Q: The target is a bacterial NADPH-dependent 7-cyano-7-deazaguanine reductase, possibly just one domain of it, with this sequence: MKLHENLKALGNAGTVYCYDNPDPALLEAFPSPFSVNELNPAGAIGTIHIECPEFTCLCPLTGQPDFAKIVIDYRPDKLCVESKSLKLYLGSFRMFGEFHEAGVNRICNDLVKLLSPISLTVRGEFTPRGGIPFWPTAEYRSP

The starting design is a 75-residue helical minibinder: DRLEEAREEIREEGENLILYMKRRRKDLSNEAILEFLRQDSEHFFRARGFTEEEYAEDVEENMEEFRAILEALDQ

Computed backbone of the complex, before any changes:
Amino acid sequence: MKLHENLKALGNAGTVYCYDNPDPALLEAFPSPFSVNELNPAGAIGTIHIECPEFTCLCPLTGQPDFAKIVIDYRPDKLCVESKSLKLYLGSFRMFGEFHEAGVNRICNDLVKLLSPISLTVRGEFTPRGGIPFWPTAEYRSP
Amino acid sequence: DRLEEAREEIREEGENLILYMKRRRKDLSNEAILEFLRQDSEHFFRARGFTEEEYAEDVEENMEEFRAILEALDQ
Repeated sequence: MKLHENLKALGNAGTVYCYDNPDPALLEAFPSPFSVNELNPAGAIGTIHIECPEFTCLCPLTGQPDFAKIVIDYRPDKLCVESKSLKLYLGSFRMFGEFHEAGVNRICNDLVKLLSPISLTVRGEFTPRGGIPFWPTAEYRSP
Repeated sequence: DRLEEAREEIREEGENLILYMKRRRKDLSNEAILEFLRQDSEHFFRARGFTEEEYAEDVEENMEEFRAILEALDQ
């Protein structure tokens, strides 16, 4: 039976996902090909644009879901973020209550700590809830 | 089929969320859980580029499955 099979799948699949604890340990990095001479003999300047349109977290005051496209642009130094780990990391916000500005700032800080990039920006394009669209941006540049 | 693939992936994510909520948010009623799931499903379809006209029936199909799962877990 379809319902019976769904119940077995839920139990057997386990629940390895964590939705309520933004955890930077989930993030992984790999060596940037822009910084490896064999892969970049011309010395190209690498910039990376990432769009994460399925981001969700909770309003810390009301518990209602907030939805956003997270836009990340960075110039890597030695490290790039691994894309599957970024998906898991962003998913750890799903049931976590945080203000829009704080969430964007946290994502920026966690990525900077992992990557030590030349520059990095994180923009959260939050869907409005009948009010003003609210798109905070956090920006980092290395000293 | 791009739409069917999206529906199944979104359904799987919703089932994971059901397990999470039933385990960690026992204060939530089934109606509250279903409201979260509907908002999530609509968001995920929109994020993948589908219009409401394209996904409306698929959301309702998923919602029927979610309701059945929640009722079965309450047994």

What does the site on the target look like?

A: Target strands supply F55, T56, L58, Q64, P65, F67 and A68, and helices supply H4, L10 and R94. Loops add K2, L7, Y17, Y19, D20, P53, E54 and M95, so aromatic and aliphatic surfaces mix with charged groups. All structures and binding outcomes here are computed predictions, not measurements. The starting design has no reliable placement on the target.

Q: The first trial is E15S, in the binder's first helix. What does it do?

A: With the binder unplaced, E15 has no known partner. The substitution is predicted to be tolerated. Trading a charge for a small hydroxyl leaves the placement uncertain, and the starting design remains the best design so far.

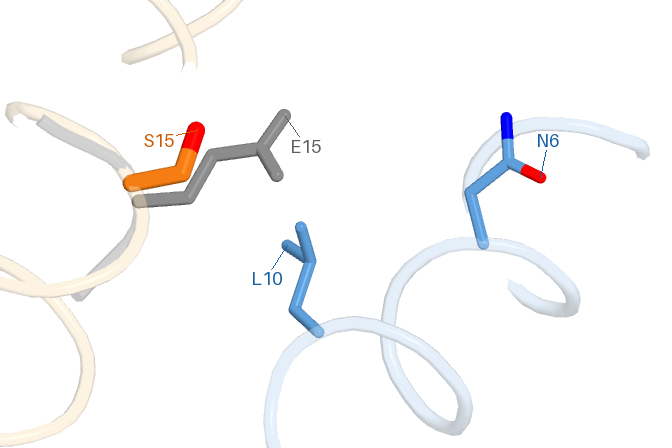
E15S near target N6 and L10, with the old side chain in gray, the new one in orange and target residues in blue. Throughout, dashed lines are the polar contacts of just the one model drawn; some don't hold up in repeat predictions, and the text doesn't count them.

Q: What about E15P, at the same position?

A: From the same unanchored glutamate, predicted affinity decreases, and the substitution is dropped. No binding mode emerges. Proline lacks the backbone NH that a helix needs for hydrogen bonding, which may explain why it fares worse than serine.

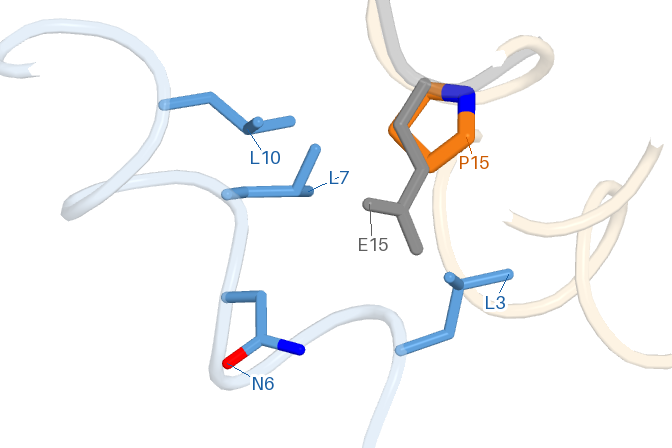
E15P with target L3, N6, L7 and L10.

Q: How do D40Q in the second helix and A72W in the third fare together?

A: Neither original residue has a defined contact. The pair is predicted to be harmless, but removing a charge and adding a large ring does not settle the binder. Neither is kept.

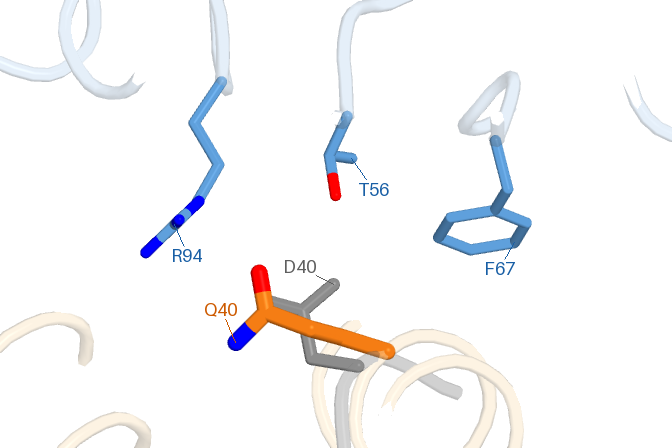
D40Q with target T56, F67 and R94.

Q: And E13P with E15A, both in the first helix?

A: These glutamates have no established partners. Replacing them is predicted to be damaging, and the pair is discarded with the binder still unplaced. Proline may again disturb the helix, though its effect cannot be separated from the alanine's.

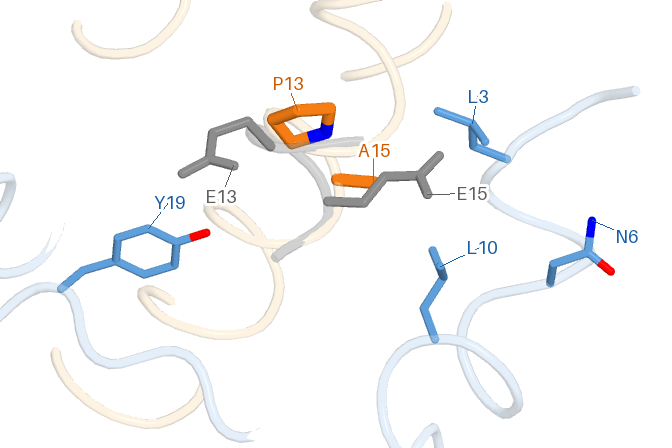
E15A and E13P with target L3, N6, L10 and Y19.

Q: What happens with L19V in the first helix and F44H in the second?

A: What these two hydrophobic residues touch is unknown. Predicted affinity is about the same with a smaller side chain at 19 and a more polar ring at 44. The position stays uncertain, and neither is retained.

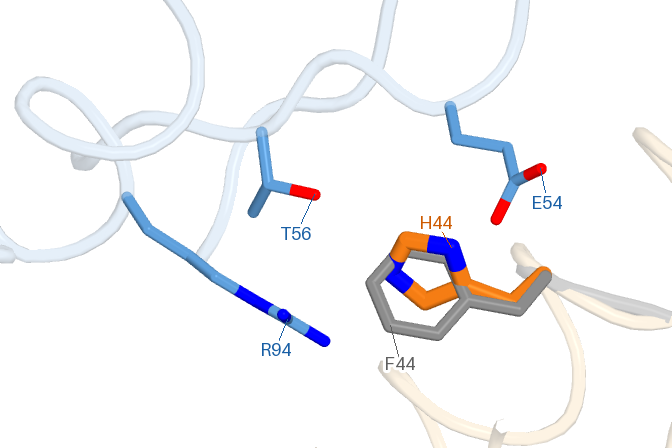
F44H with target E54, T56 and R94.

Q: Suppose the first helix takes E15N and L19Y.

A: Neither E15 nor L19 has an assignable contact. The combination is predicted to be tolerated, though the new amide and phenol find no dependable partners. The starting design stays.

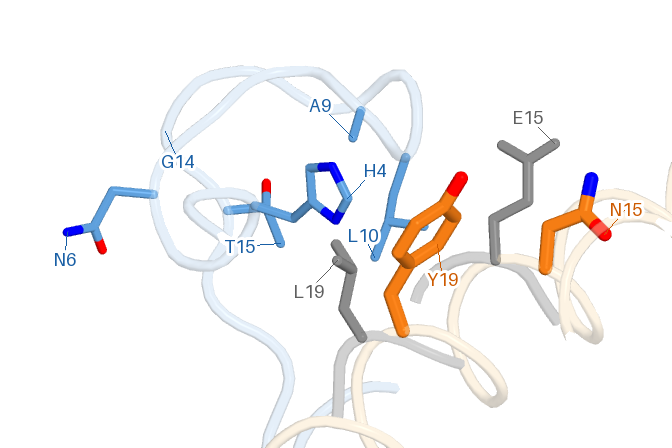
L19Y and E15N with target H4, N6, A9, L10, G14 and T15.

Q: What of R24F, in the first helix, with A72G?

A: R24 and A72 lack defined partners, and changing them is computed to be neutral. Glycine tends to loosen helices, but no net cost shows in this still unplaced binder. The pair is set aside.

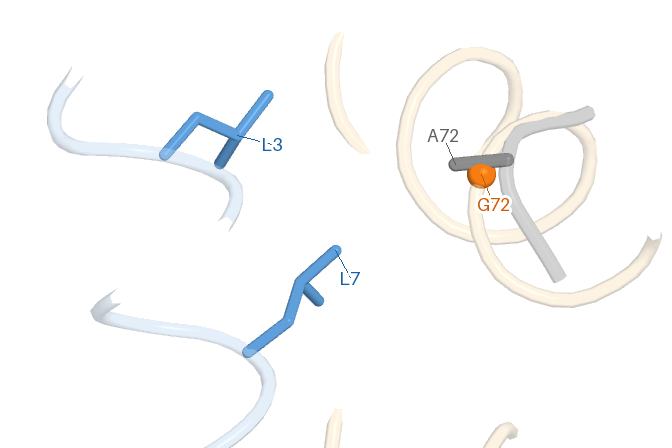
A72G with target L3 and L7.

Q: How does the second helix respond to F36V and H43V?

A: Neither ring has a known contact. Their replacement is computed to be unfavorable and is not kept. There is no interface to explain this, although valine offers less surface and its branching close to the backbone suits helices poorly.

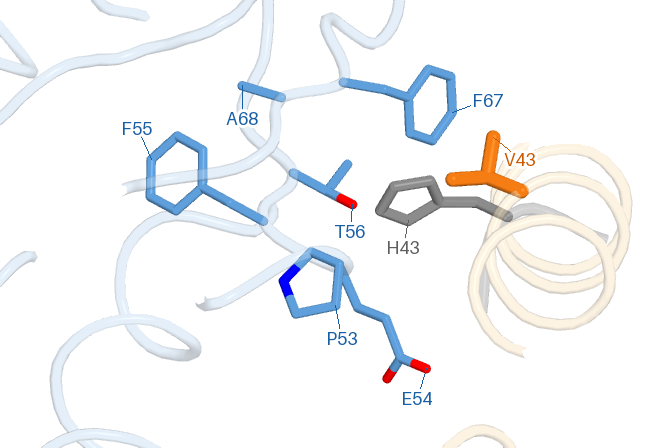
H43V with target P53, E54, F55, T56, F67 and A68.

Q: And H43L with A47F, about a turn apart on that helix?

A: Again the original contacts are undefined. Predicted affinity is lower, so the pair is rejected, and the added hydrophobic surface yields no trustworthy placement. Both trials that remove H43 fare worse, hinting that it matters, but each includes another substitution.

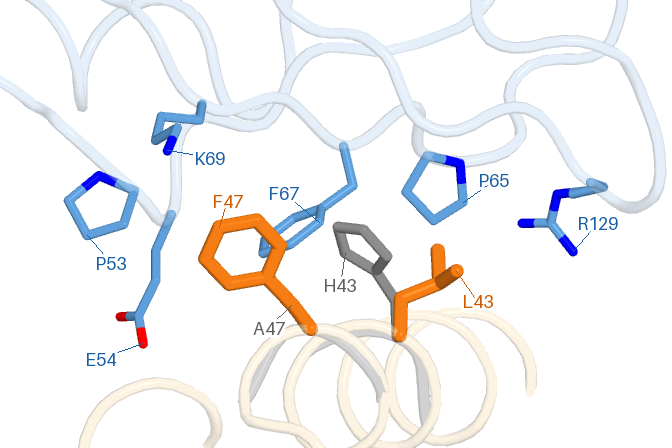
H43L and A47F with target P53, E54, P65, F67, K69 and R129, the old binder superimposed on the new pose.

Q: What does L73I do, near the end of the third helix?

A: L73 has no identifiable partner, and the swap is predicted to be harmless. Isoleucine preserves size and hydrophobicity, and the binder remains unsettled. Leucine stays.

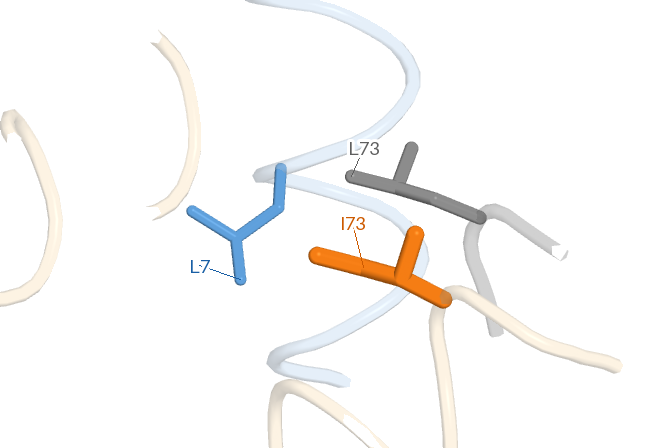
L73I with target L7.

Q: What about R11L and E13R in the first helix?

A: No contact can be assigned to either charged residue. The pair is predicted to be harmful and is dropped. Without a dependable binding mode the cause is unclear, though both trials replacing E13 lower predicted affinity.

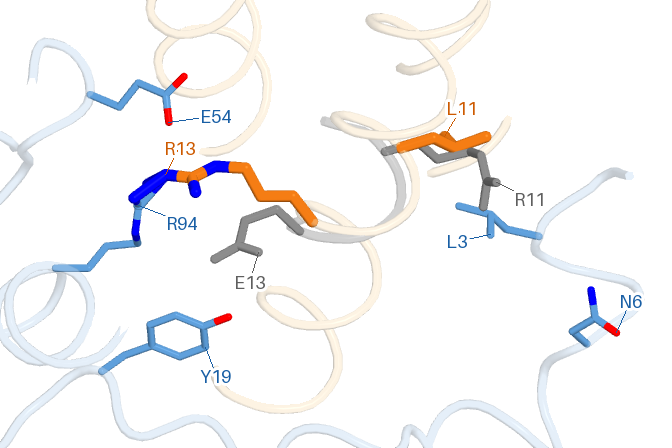
E13R and R11L with target L3, N6, Y19, E54 and R94.

Q: How does L17V, in the first helix, do alongside F36Y?

A: L17 and F36 have no established contacts. Predicted affinity is essentially unchanged. Shortening one side chain and adding a hydroxyl to the other leaves the binder unplaced, and neither is carried forward.

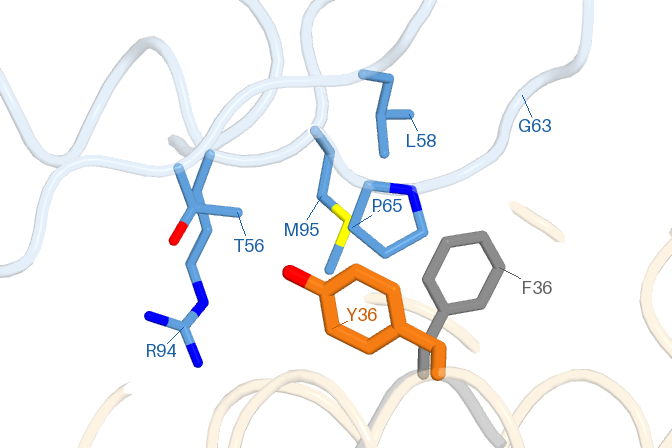
F36Y with target T56, L58, G63, P65, R94 and M95.

Q: And the first-helix neighbors R23Y and R24K?

A: Neither arginine has a known partner. The substitutions, which remove one positive charge and preserve the other, are predicted to be tolerated. No clear interface appears, and the starting design is still the best design so far.

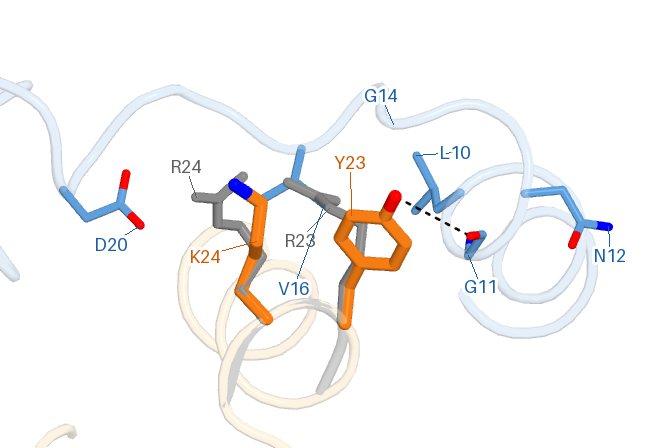
R23Y and R24K with target L10, G11, N12, G14, V16 and D20, the old binder superimposed on the new pose.

Q: What happens when N16R, in the first helix, accompanies F36Y?

A: N16 and F36 have no defined contacts. The pair is predicted to be advantageous and becomes the best design so far. The binder now takes a definite position. Its R16 lies against target Y17 and Y19 and hydrogen bonds to Y19, while its Y36 rests on target P65 and M95.

Arginine's long chain and flat charged tip suit aromatic rings, and tyrosine makes a good partner for proline and methionine, so the two may anchor both helices. F36Y brought no gain alongside L17V, which suggests that R16 contributes, but neither substitution is tested alone.

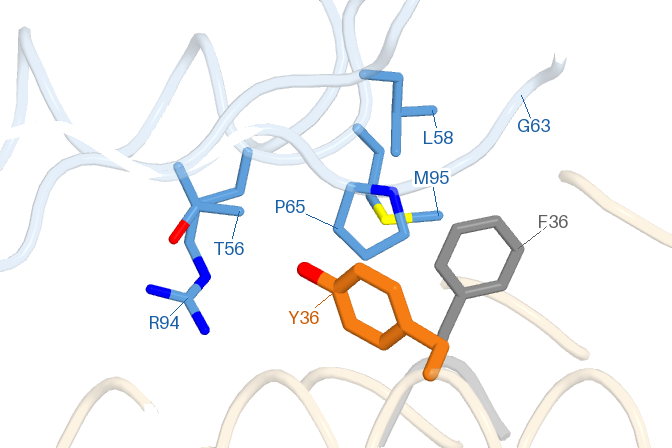
F36Y with target T56, L58, G63, P65, R94 and M95.

Q: On that design, what do R16K and L17V do?

A: Binder R16 has those contacts with target Y17 and Y19, and binder L17 also leans on Y19. Predicted affinity decreases, so both original residues stay. The binder loses its defined position. Lysine keeps the charge but lacks arginine's flat guanidinium group, and valine has less reach than leucine, so either could loosen the hold on the tyrosines. The earlier tolerance of L17V says little, since that binder had no settled interface to lose.

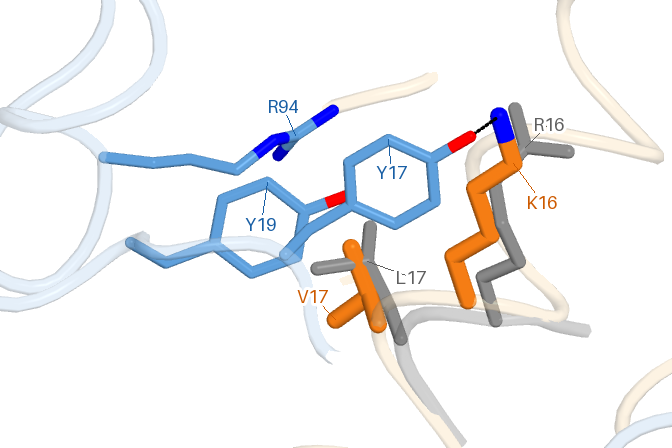
R16K and L17V with target Y17, Y19 and R94.

Q: How about L19H with F44H?

A: Binder L19 touches target L7, and binder F44 sits against target E54. The pair is computed to be neutral and is not adopted. H19 has no consistent target contact, while H44 stays against E54 and hydrogen bonds to both E54 and R94. Binder R48 also gains contact with E54.

Elsewhere, binder E9 loses a salt bridge to target K87, and binder H43 loses a hydrogen bond to the backbone of target P53. The gains and losses plausibly cancel, so new hydrogen bonds need not raise predicted affinity.

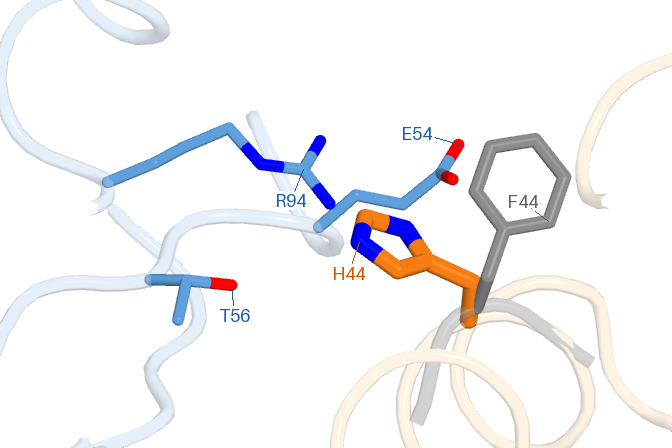
F44H with target E54, T56 and R94.

Q: What does Y20F do in the first helix?

A: Binder Y20 lies against target Y19, D20 and M95 and hydrogen bonds to D20. The substitution is predicted to be helpful and gives the new best design so far. F20 keeps all three neighbors without the hydrogen bond, and binder L19 loses contact with target L7.

The contacts alone do not explain the gain. Perhaps the ring does the useful work, and the hydroxyl's bond did not repay the cost of removing it from water.

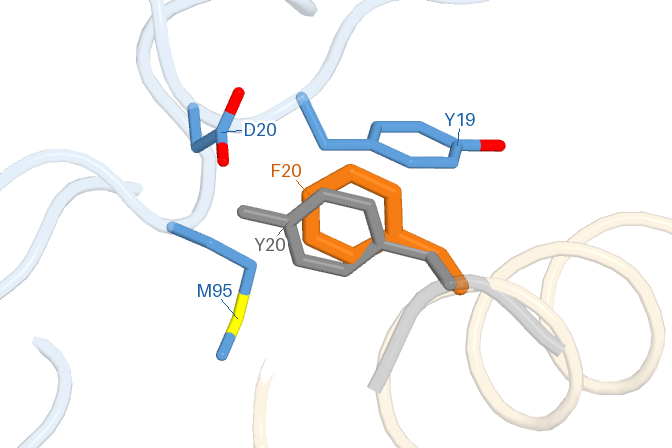
Y20F with target Y19, D20 and M95.

Q: And D40V in the second helix with F66W in the third?

A: Binder D40 forms a salt bridge with target R94, while binder F66 has no persistent target contact. Predicted affinity is much higher, and both substitutions are kept. V40 gives up the salt bridge and meets target F67, a contact that binder Q39 loses. Binder F44 gains contact with R94.

A small hydrophobic side chain plausibly suits the F67 ring better than a carboxylate does. The polar D40Q brought no gain, though that was in an unplaced binder. W66 still has no lasting target contact, but it could act through the binder's own fold, so valine cannot take sole credit.

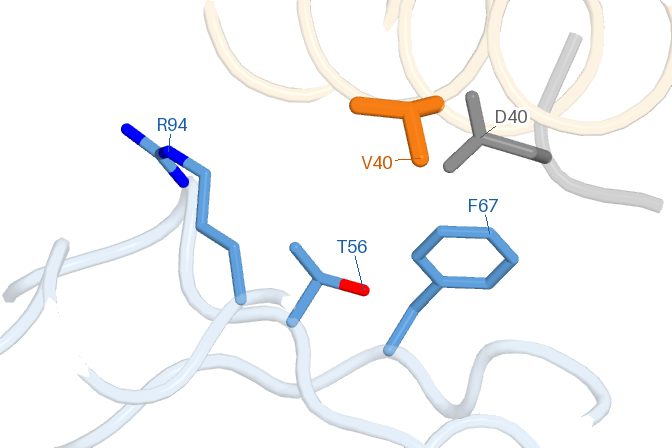
D40V with target T56, F67 and R94.

Q: Which design is best overall?

A: The one carrying N16R, Y20F, F36Y, D40V and F66W. Its predicted affinity is far higher than the starting design's, and its interface is modelled with confidence. Its sequence is: DRLEEAREEIREEGERLILFMKRRRKDLSNEAILEYLRQVSEHFFRARGFTEEEYAEDVEENMEEWRAILEALDQ

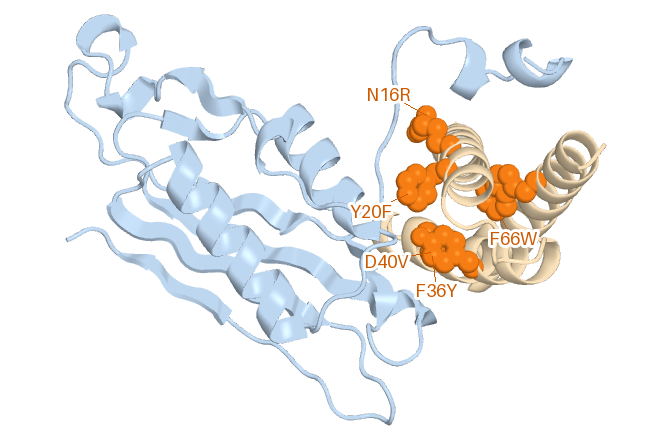
The whole final complex, with the target in pale blue, the binder in pale orange and side chains that differ from the start as orange spheres.

Q: What does this target want from a binder?

A: The predictions favor two helices covering its aromatic and hydrophobic patches. On the first, they favor arginine at 16 against target Y17 and Y19, leucine at 17 against Y19 and R94, and phenylalanine rather than tyrosine at 20 against Y19, D20 and M95. On the second, they favor tyrosine at 36 over target P65 and M95, and a small hydrophobic residue at 40 against F67. Only position 20's preference rests on a single substitution.

Polar partners complete the modelled interface. Binder E13 hydrogen bonds to target Y19 and forms a salt bridge with R94, while binder R24 and R48 pair with target D20 and E54. Binder H43 hydrogen bonds to the backbone of target P53 and F55, and the ring of binder F44 covers E54 and R94. The third helix reaches target H4 through A72 and L73.

The predictions argue against proline in the first helix, against R16K combined with L17V, and, more tentatively, against replacing E13 or H43. They also caution against preserving every polar bond, since the two trials that give up the bonds made by binder Y20 and D40 both raise predicted affinity.